Walk-through of a computed minibinder design run

The target is a putative membrane protein from Acetobacteraceae, and the sequence used may be only one domain of it.

Target sequence: MIDRRALGVILAGAGLAGCTATAQPPGMVPPVPQGSIGAAPSRLRLQAIQGGAFLMQTAQLGATKAQRADLRRFAPFEVSEQQGLVQAFGLLGEAVPPPPPPAEKAAMLQQLQAASGMQFDQLFVAAQVQGHQEALTTYLAMAEDSAAPAADRAIALLAVDRIREHLTYLQASTQGRRLRR

Starting binder sequence: MSRSDAEFASRDSAPEFNSAALAFLYSLLLRMRRKGRKMTPEEQEEFERELTAAAVDFFAQNSSSGMSPDKIRKAMKLLFEAFFDPRAERRRSH

The two are predicted to dock like this:
Amino acid sequence: MIDRRALGVILAGAGLAGCTATAQPPGMVPPVPQGSIGAAPSRLRLQAIQGGAFLMQTAQLGATKAQRADLRRFAPFEVSEQQGLVQAFGLLGEAVPPPPPPAEKAAMLQQLQAASGMQFDQLFVAAQVQGHQEALTTYLAMAEDSAAPAADRAIALLAVDRIREHLTYLQASTQGRRLRR
Amino acid sequence: MSRSDAEFASRDSAPEFNSAALAFLYSLLLRMRRKGRKMTPEEQEEFERELTAAAVDFFAQNSSSGMSPDKIRKAMKLLFEAFFDPRAERRRSH
């Protein structure tokens, strides 16, 4: 307990632009008085928002850089769906920025930014499949968590359906078997 | 060779993975948030019935990948609980 007080004092001196992402440590901030709407986001909601930001950022690159027509058509839909999910969660309480991406995701984004042509397309599909698989795990856990807020469970039920369709599309397109002419 | 839009592009099936579903969800949430504090219990019941019917109809036309009407109704019930729970006691008289 004493270490947490000293830690808070140390952070105040730096003017850290990113400290908001970790401003909610356990036991440090009193609970905000909240009902089922306006409650602080759960760990699963934060994980979904974090993964969604990665999916959206990579899809934004795909919308302009993908060479395959099927990927160029897919990428804007992914951006729109991730925006919809973030906006839906934002309507349940204060908008919360996505936590910083893990190092592996940041590296994948750098690789996509540098790549072009077929190399971009291959990296794009890999990043999208991995991100959707992780999102599926997170949203399934959210939908099945009877202790989760009802709105989170509802959003998760709808999101799982869309994620599964996107995975089917992405996995079918890995071989380009429909557009190879 | 290439004729009609038979590019055999997944675009022929593209509406099934269209992002319309989550944009539609967002519009529903907006309507709930703007309305929920201004309705009588009767108006709320009608609003909920109307939105649920619209959601079932929308997903029937824009998703066939396993979102049954029952799943849509369950999701809508959860959303109504989230936005209108403080008013649940008004419905108990029925």
């Amino acid at each position: 307990m004493i270490d947490r007080r000293a830690l808070g004092v140390i952070l105040a001196g730096a003017g850290l632009a990113g400290c908001t992402a970790t401003a909610q440590p356990p036991g440090m901030v009193p609970p905000v008085p909240q009902g089922s709407i306006g409650a602080a986001p759960s760990r699963l909601r934060l994980q979904a928002i974090q993964g969604g930001a990665f999916l959206m950022q990579t899809a934004q690159l795909g919308a302009t850089k993908a060479q395959r027509a099927d990927l160029r058509r897919f990428a804007p839909f992914e951006v729109s769906e991730q925006q919809g999910l973030v906006q839906a969660f934002g309507l349940l309480g204060e908008a919360v920025p996505p936590p910083p991406p893990p190092a592996e995701k940041a590296a994948m984004l750098q690789q996509l930014q540098a790549a072009s042509g077929m190399q971009f397309d291959q990296l794009f599909v890999a990043a999208q499949v991995q991100g959707h698989q992780e999102a599926l795990t997170t949203y399934l856990a959210m939908a099945e968590d009877s202790a989760a807020p009802a709105a989170d469970r509802a959003i998760a039920l709808l999101a799982v359906d869309r994620i599964r369709e996107h995975l089917t599309y992405l996995q079918a397109s890995t071989q380009g078997r429909r557009l190879r002419r | 060779m290439s004729r009609s839009d038979a590019e055999f592009a997944s675009r022929d099936s593209a509406p099934e993975f269209n992002s319309a579903a989550l944009a539609f969800l967002y519009s529903l949430l907006l309507r709930m948030r703007r309305k929920g504090r201004k309705m009588t219990p009767e108006e709320q019941e009608e609003f909920e019935r109307e939105l649920t019917a619209a959601a079932v109809d929308f997903f029937a036309q824009n998703s066939s990948s396993g979102m049954s009407p029952d799943k849509i109704r369950k999701a809508m019930k959860l959303l109504f609980e989230a936005f209108f729970d403080p008013r649940a006691e008004r419905r108990r008289s029925h």

Both the complex structures and the judgments of binding drawn from them were computed, not measured.

1. The starting design served as the first reference. The first mutant combined phenylalanine in place of Tyr26, methionine in place of Arg33 and glycine in place of Ala82. On the binder's helix 1, Tyr26 lay against the target's Gln87 and Leu91, and Arg33 hydrogen-bonded to the backbone of Leu91. On helix 3, Ala82 touched the target's Ile37 and Ala151. Predicted binding was far weaker, and the reference stayed. The complex could not be modelled with confidence, so no new contacts can be read. Glycine may have loosened helix 3, but the three replacements were not separated.

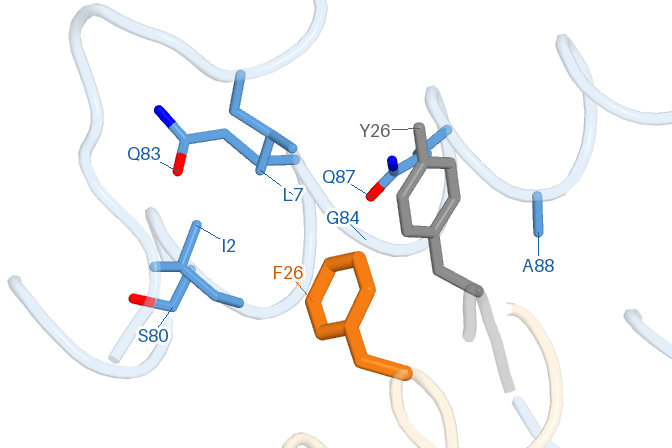
Tyr26 (gray) and its replacement phenylalanine (orange), with target residues including Ser80, Gly84, Gln87 and Ala88 in blue. In every panel, a dashed line is a polar contact in that particular model; the discussion ignores those that don't recur across predictions.

2. The second mutant had lysine in place of Leu79. This helix 3 leucine rested on the target's Ala151 and Ala154. The mutant scored far below the reference, which was kept, and the model gave no dependable placement. A likely reason is that lysine brought a charge to a spot where leucine had met two small nonpolar side chains.

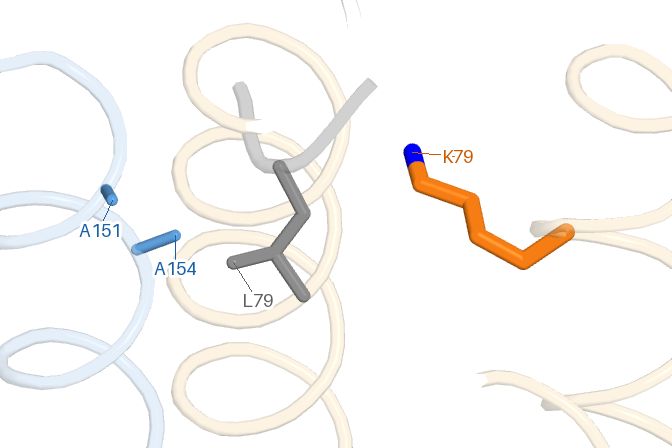
Lysine in place of Leu79, laid onto the earlier design's pose, with the target's Ala151 and Ala154.

3. Three replacements came together next: tyrosine in place of Asn18, isoleucine in place of Ser63 and serine in place of Ala75. The backbone of Asn18, on helix 1, hydrogen-bonded to the target's Arg162. Ser63, in the loop before helix 3, hydrogen-bonded to Asp161, and Ala75 on helix 3 touched Ala154 and Leu158. Predicted binding dropped sharply, so the reference was unchanged. Again the pose was unreliable. Isoleucine cannot replace serine's side-chain hydrogen bond, which may have contributed, but no single replacement can be blamed.

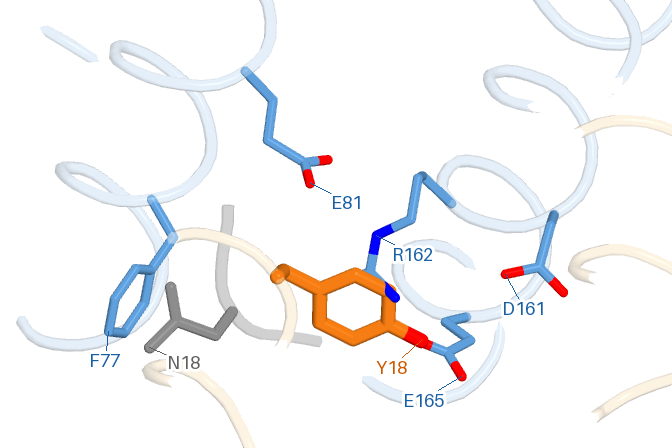
Tyrosine in place of Asn18, laid onto the earlier design's pose, with the target's Phe77, Glu81, Asp161, Arg162 and Glu165.

4. This mutant carried arginine in place of Tyr26, the helix 1 residue that lay against the target's Gln87 and Leu91. It scored above the reference and became the new one, so Arg26 was carried forward. Arg26 hydrogen-bonded to Gln87 and stayed in contact with it, while the contact with Leu91 was gone and the pose moved somewhat. Arginine's polar end probably suited the polar glutamine better than the tyrosine ring did.

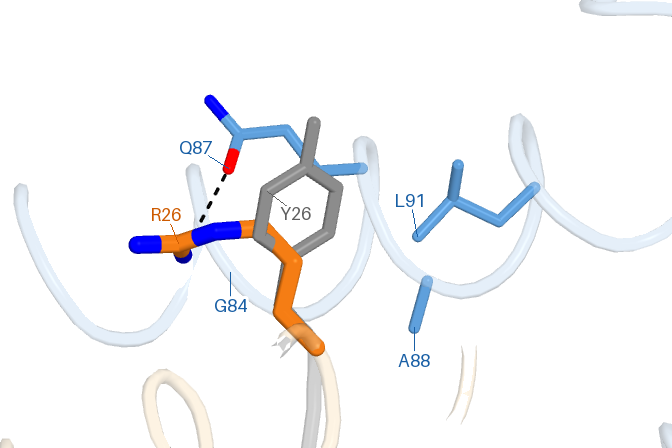
Arginine in place of Tyr26, with the target's Gly84, Gln87, Ala88 and Leu91.

5. Leucine in place of Glu16, glutamine in place of Leu78 and phenylalanine in place of Leu79 were tried together. Glu16, on helix 1, only grazed the target's Glu165. On helix 3, Leu78 touched Ala150, Arg153 and Ala154, while Leu79 sat on Ala151 and Ala154. Predicted binding was much weaker and the reference held. No trustworthy pose emerged. Polar glutamine and bulky phenylalanine both seem poor substitutes for leucine beside these alanines, though their effects cannot be told apart.

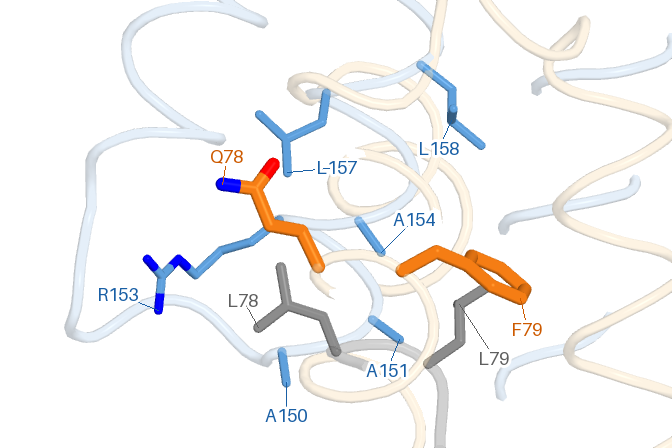
Glutamine in place of Leu78 and phenylalanine in place of Leu79, laid onto the earlier design's pose, with target residues including Ala150, Ala151, Arg153 and Ala154.

6. Another triple mutant had tyrosine in place of Phe8, tryptophan in place of Phe17 and arginine in place of Leu79. Phe8, on helix 1, had no lasting contact with the target. Phe17 lay against the target's Phe74, Phe77 and Tyr169, and Leu79 against Ala151 and Ala154. The mutant fell far below the reference, which remained in place, and its pose could not be trusted. Arginine's charge at position 79 is a plausible cause, given the earlier lysine result, but the larger tryptophan may also have mattered.

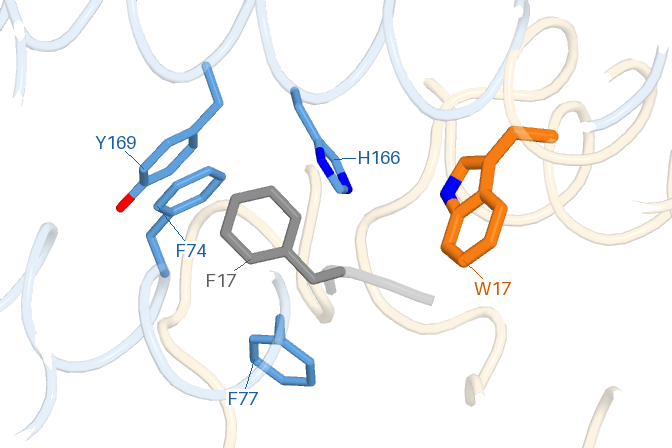
Tryptophan in place of Phe17, laid onto the earlier design's pose, with the target's Phe74, Phe77, His166 and Tyr169.

7. Here serine stood in place of Lys74. This helix 3 lysine touched the target's Leu157, despite lying near the like-charged Arg153. Predicted binding was weaker, and the reference was retained. Ser74 made no lasting contact, and as the pose moved, Phe17 lost its contact with the target's Tyr169. Serine is probably too short to replace the reach of lysine's chain.

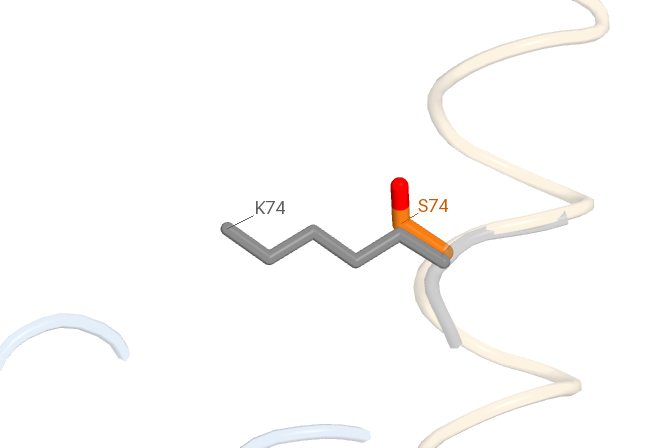
Serine in place of Lys74, with the old binder laid onto the new pose and no target residue close enough to be drawn.

8. A single helix 1 replacement followed: isoleucine in place of Leu22, which touched the target's Glu81 and Leu85. Predicted binding was stronger, so this mutant became the reference, with Ile22 joining Arg26. Ile22 kept both contacts and added Gly84 and Arg162, while the binder's Ala75 gained Leu157 after a shift in pose. Isoleucine is as large as leucine but shaped differently, which may have let it fit this surface more fully.

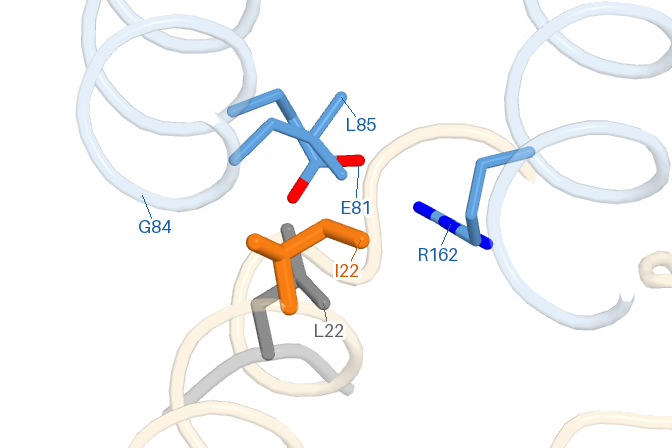
Isoleucine in place of Leu22, with the target's Glu81, Gly84, Leu85 and Arg162.

9. Methionine was then placed where Leu78 had been, on helix 3 against the target's Ala150, Arg153 and Ala154. The mutant scored below the reference and was not adopted. Met78 held on to Ala150 and Arg153 but lost Ala154, and Ala75 lost Leu157 as the pose moved. Methionine's more flexible chain may have filled the site less well.

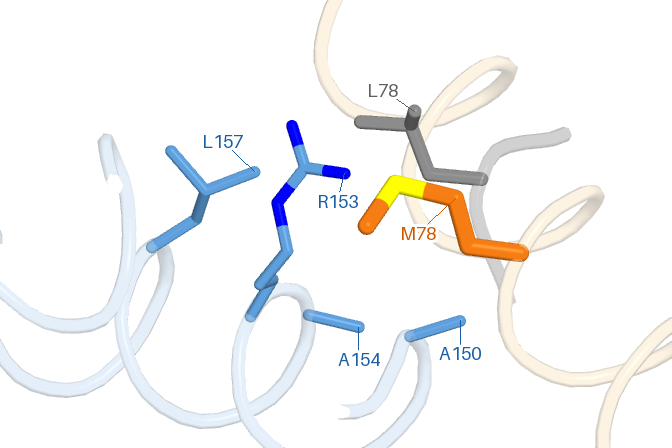
Methionine in place of Leu78, with the target's Ala150, Arg153, Ala154 and Leu157.

10. The next mutant had leucine in place of Lys71, a helix 3 residue that touched the target's Leu157 and lay near the like-charged Arg164. Predicted binding was essentially level with the reference, which stayed. Leu71 kept Leu157 and removed the like charge. In the shifted pose, however, Ile22 lost Glu81, and Ala75 lost Leu157 and Leu158, which may have offset any gain.

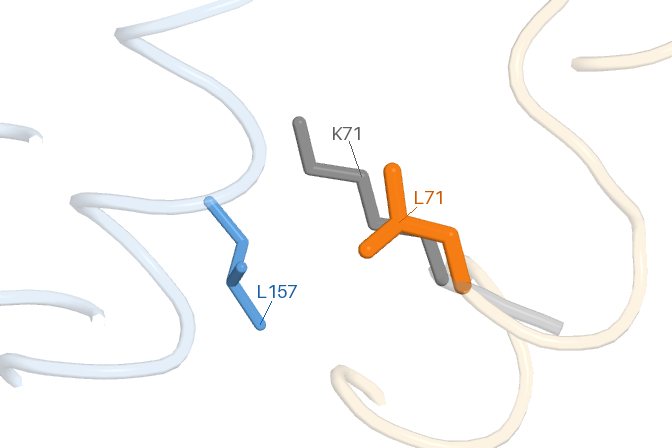
Leucine in place of Lys71, with the old binder laid onto the new pose and the target's Leu157.

11. Three loop replacements were combined: phenylalanine in place of Asn62, alanine in place of Ser64 and leucine in place of Ser65. Asn62 had no lasting contact, Ser64 came only marginally near the target's Glu165, and Ser65 lightly met Asp161 and Glu165. Predicted binding was far weaker, leaving the reference as it was. The binder took up a different pose, with Phe62 on Leu158, Leu65 just reaching Arg162 and Ala64 touching nothing lasting. Adding the large, nonpolar Phe62 may have disturbed the loop, but this trial does not isolate it.

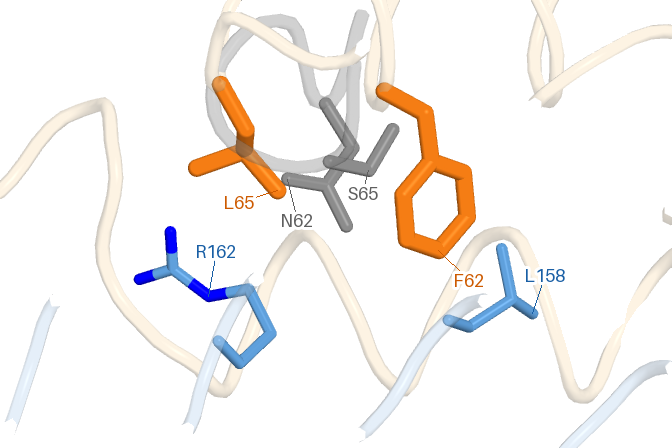
Phenylalanine in place of Asn62 and leucine in place of Ser65, with the old binder laid onto the new pose and the target's Leu158 and Arg162.

12. Glutamine in place of the binder's Arg91 came next. This residue, in the tail after helix 3, had no lasting contact with the target. The score was practically unchanged, and the reference was kept. Gln91 only brushed the target's Ile37, while Arg33 lost the target's Leu91 in a slightly moved pose. A residue so little involved in the interface would be expected to matter little.

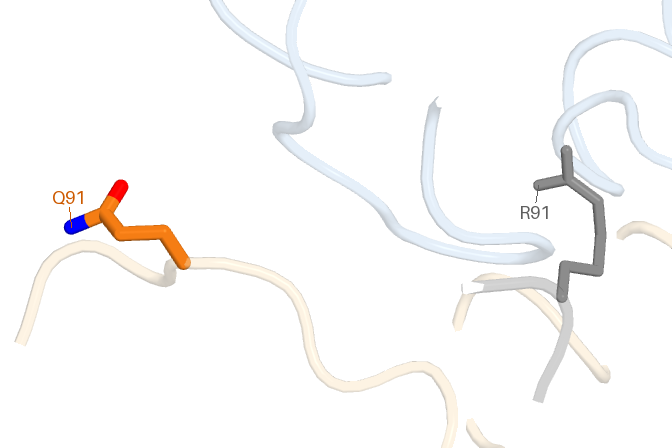
Glutamine in place of the binder's Arg91, with the old binder laid onto the new pose and no target residue close enough to be drawn.

13. Valine in place of Ser64 changed a loop residue that met the target's Glu165 only lightly. Predicted binding was about equal to the reference's, so the reference stood. Val64 had the same slight contact. Elsewhere Lys71 gained Asp161, while Phe17 lost Arg73 and Ser19 lost Phe77. The side chain at this edge seems to have had little influence.

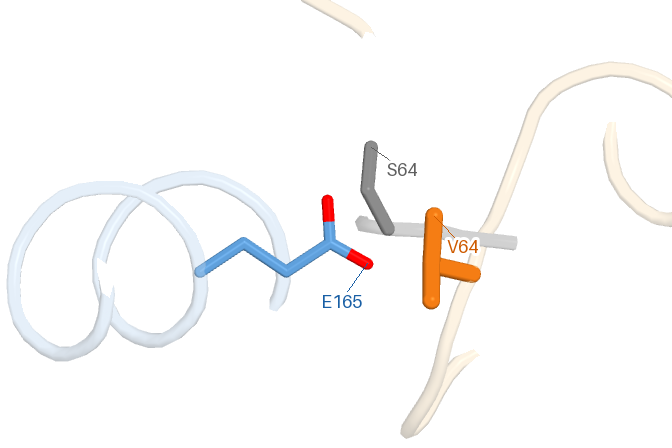
Valine in place of Ser64, with the old binder laid onto the new pose and the target's Glu165.

14. Position 71 was revisited with valine in place of Lys71, which still touched the target's Leu157 near the like-charged Arg164. This mutant scored above the reference and replaced it, adding Val71 to Arg26 and Ile22. Val71 kept the contact with Leu157, although Arg33 lost the target's Leu91. Losing the like charge may have helped, but leucine had done the same without a gain, and the contacts do not explain the difference.

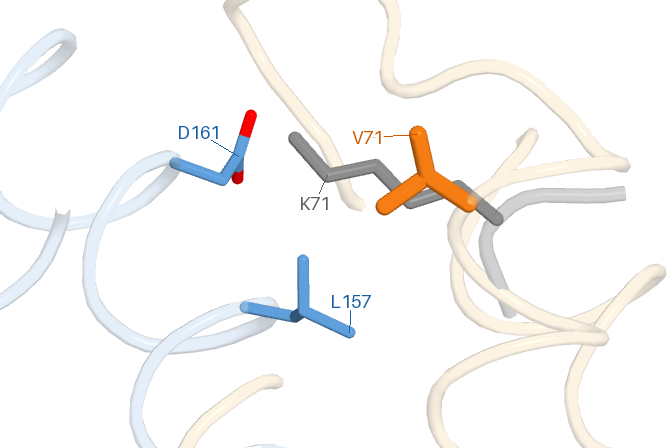
Valine in place of Lys71, with the target's Leu157 and Asp161.

15. Leucine in place of Ser65 was now tried alone. In this reference, the loop serine hydrogen-bonded to the target's Asp161. Predicted binding was nearly the same, and the reference did not change. Leu65 lost that hydrogen bond but lay against Arg164 and Glu165, and Ala82 gained Ile37. The new contacts perhaps made up for the lost bond.

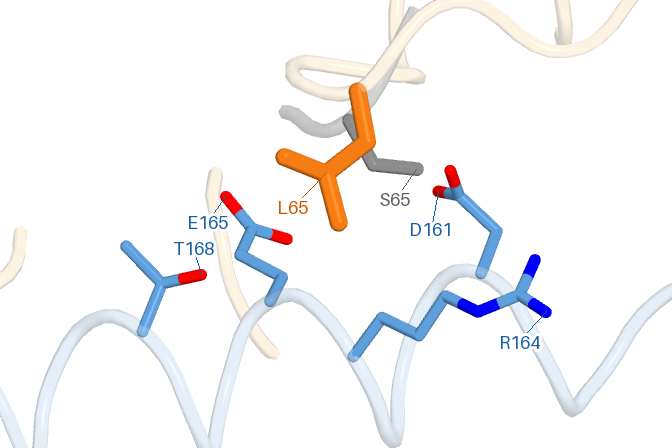
Leucine in place of Ser65, with the target's Asp161, Arg164, Glu165 and Thr168.

16. On helix 1, phenylalanine was put in place of Leu29, which touched the target's Ala88 and Leu91. Predicted binding was much weaker, and the reference was kept. Phe29 still met Leu91 and gained Leu92, but lost Ala88. The pose moved, Ile22 lost Arg162, and Arg26 lost Gly84 and Ala88. The larger ring probably did not fit beside Ala88.

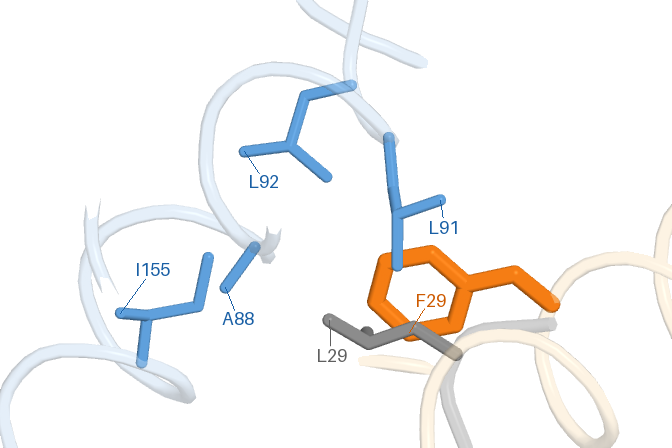
Phenylalanine in place of Leu29, with the target's Ala88, Leu91, Leu92 and Ile155.

17. This mutant joined leucine in place of Pro15, serine in place of Asn18 and arginine in place of Ala21, all on helix 1. Pro15 had no lasting contact, Asn18 touched the target's Arg162 and hydrogen-bonded to it through its backbone, and Ala21 also touched Arg162. Predicted binding was stronger, and all three replacements entered the reference. Leu15 lay against Arg73, Phe74, Phe77 and Tyr169, taking over contacts that Phe17 lost. Ser18 hydrogen-bonded to Glu81, and Arg21 formed a salt bridge with Glu165. Arg11, itself unchanged, gained a salt bridge with Asp70. Added nonpolar contact and opposite charges plausibly helped, but the three shares cannot be divided.

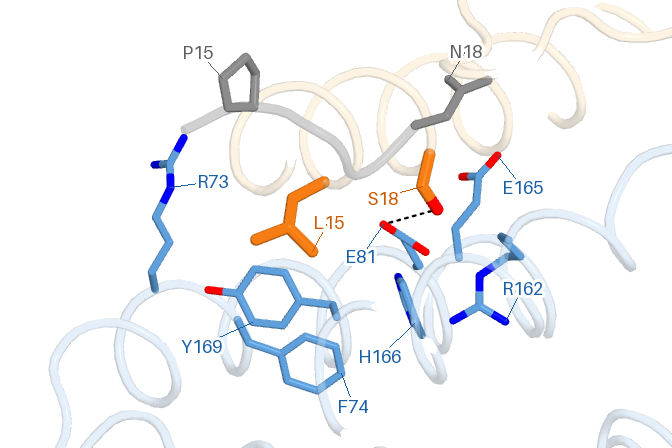
Leucine in place of Pro15 and serine in place of Asn18, with the old binder laid onto the new pose and target residues including Phe74, Glu81, Arg162 and Tyr169.

That last mutant was the best design of the run, and its predicted binding was far stronger than the starting design's. It carries Leu15, Ser18, Arg21, Ile22, Arg26 and Val71.

Final binder sequence: MSRSDAEFASRDSALEFSSARIAFLRSLLLRMRRKGRKMTPEEQEEFERELTAAAVDFFAQNSSSGMSPDVIRKAMKLLFEAFFDPRAERRRSH

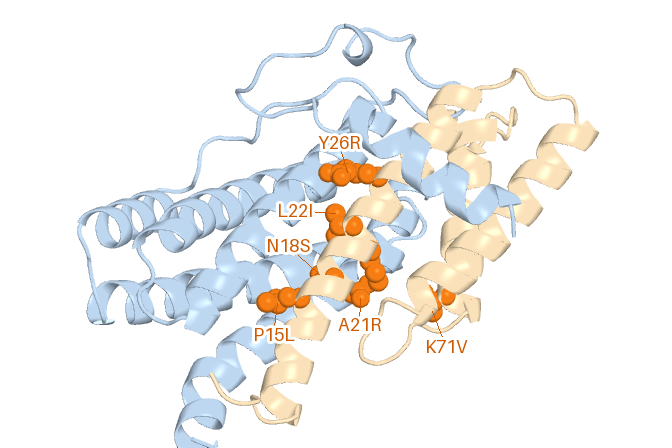
The whole final complex, with the target in pale blue, the binder in pale orange and the side chains that differ from the start as orange spheres.

The predictions favor a binder that sets two helices against this target, with nonpolar side chains at the center and polar or charged ones matched to its edges. On helix 3, leucine is favored at position 79, beside Ala151 and Ala154: lysine alone was strongly unfavorable, and arginine and phenylalanine failed in combinations. Leucine is also favored at 78, where methionine was weaker. Position 74 needs reach toward Leu157, which lysine has and serine lacks. At 71, valine was favored over lysine, while leucine only matched it.

On helix 1, isoleucine suits position 22 and leucine suits 29, where phenylalanine was too costly. Arginine at 26 pairs well with Gln87. Leu15 against Phe74, Phe77 and Tyr169, Ser18 near Glu81 and Arg21 near Glu165 are favored as a set, not as proven individual gains.

Single replacements at 64 and 65 in the loop, and at 91 in the tail, made little difference, so these positions offer some freedom. What to avoid is clearest at the helix contacts: charge beside the target's alanines, oversized rings where leucine fits, and side chains too short to reach.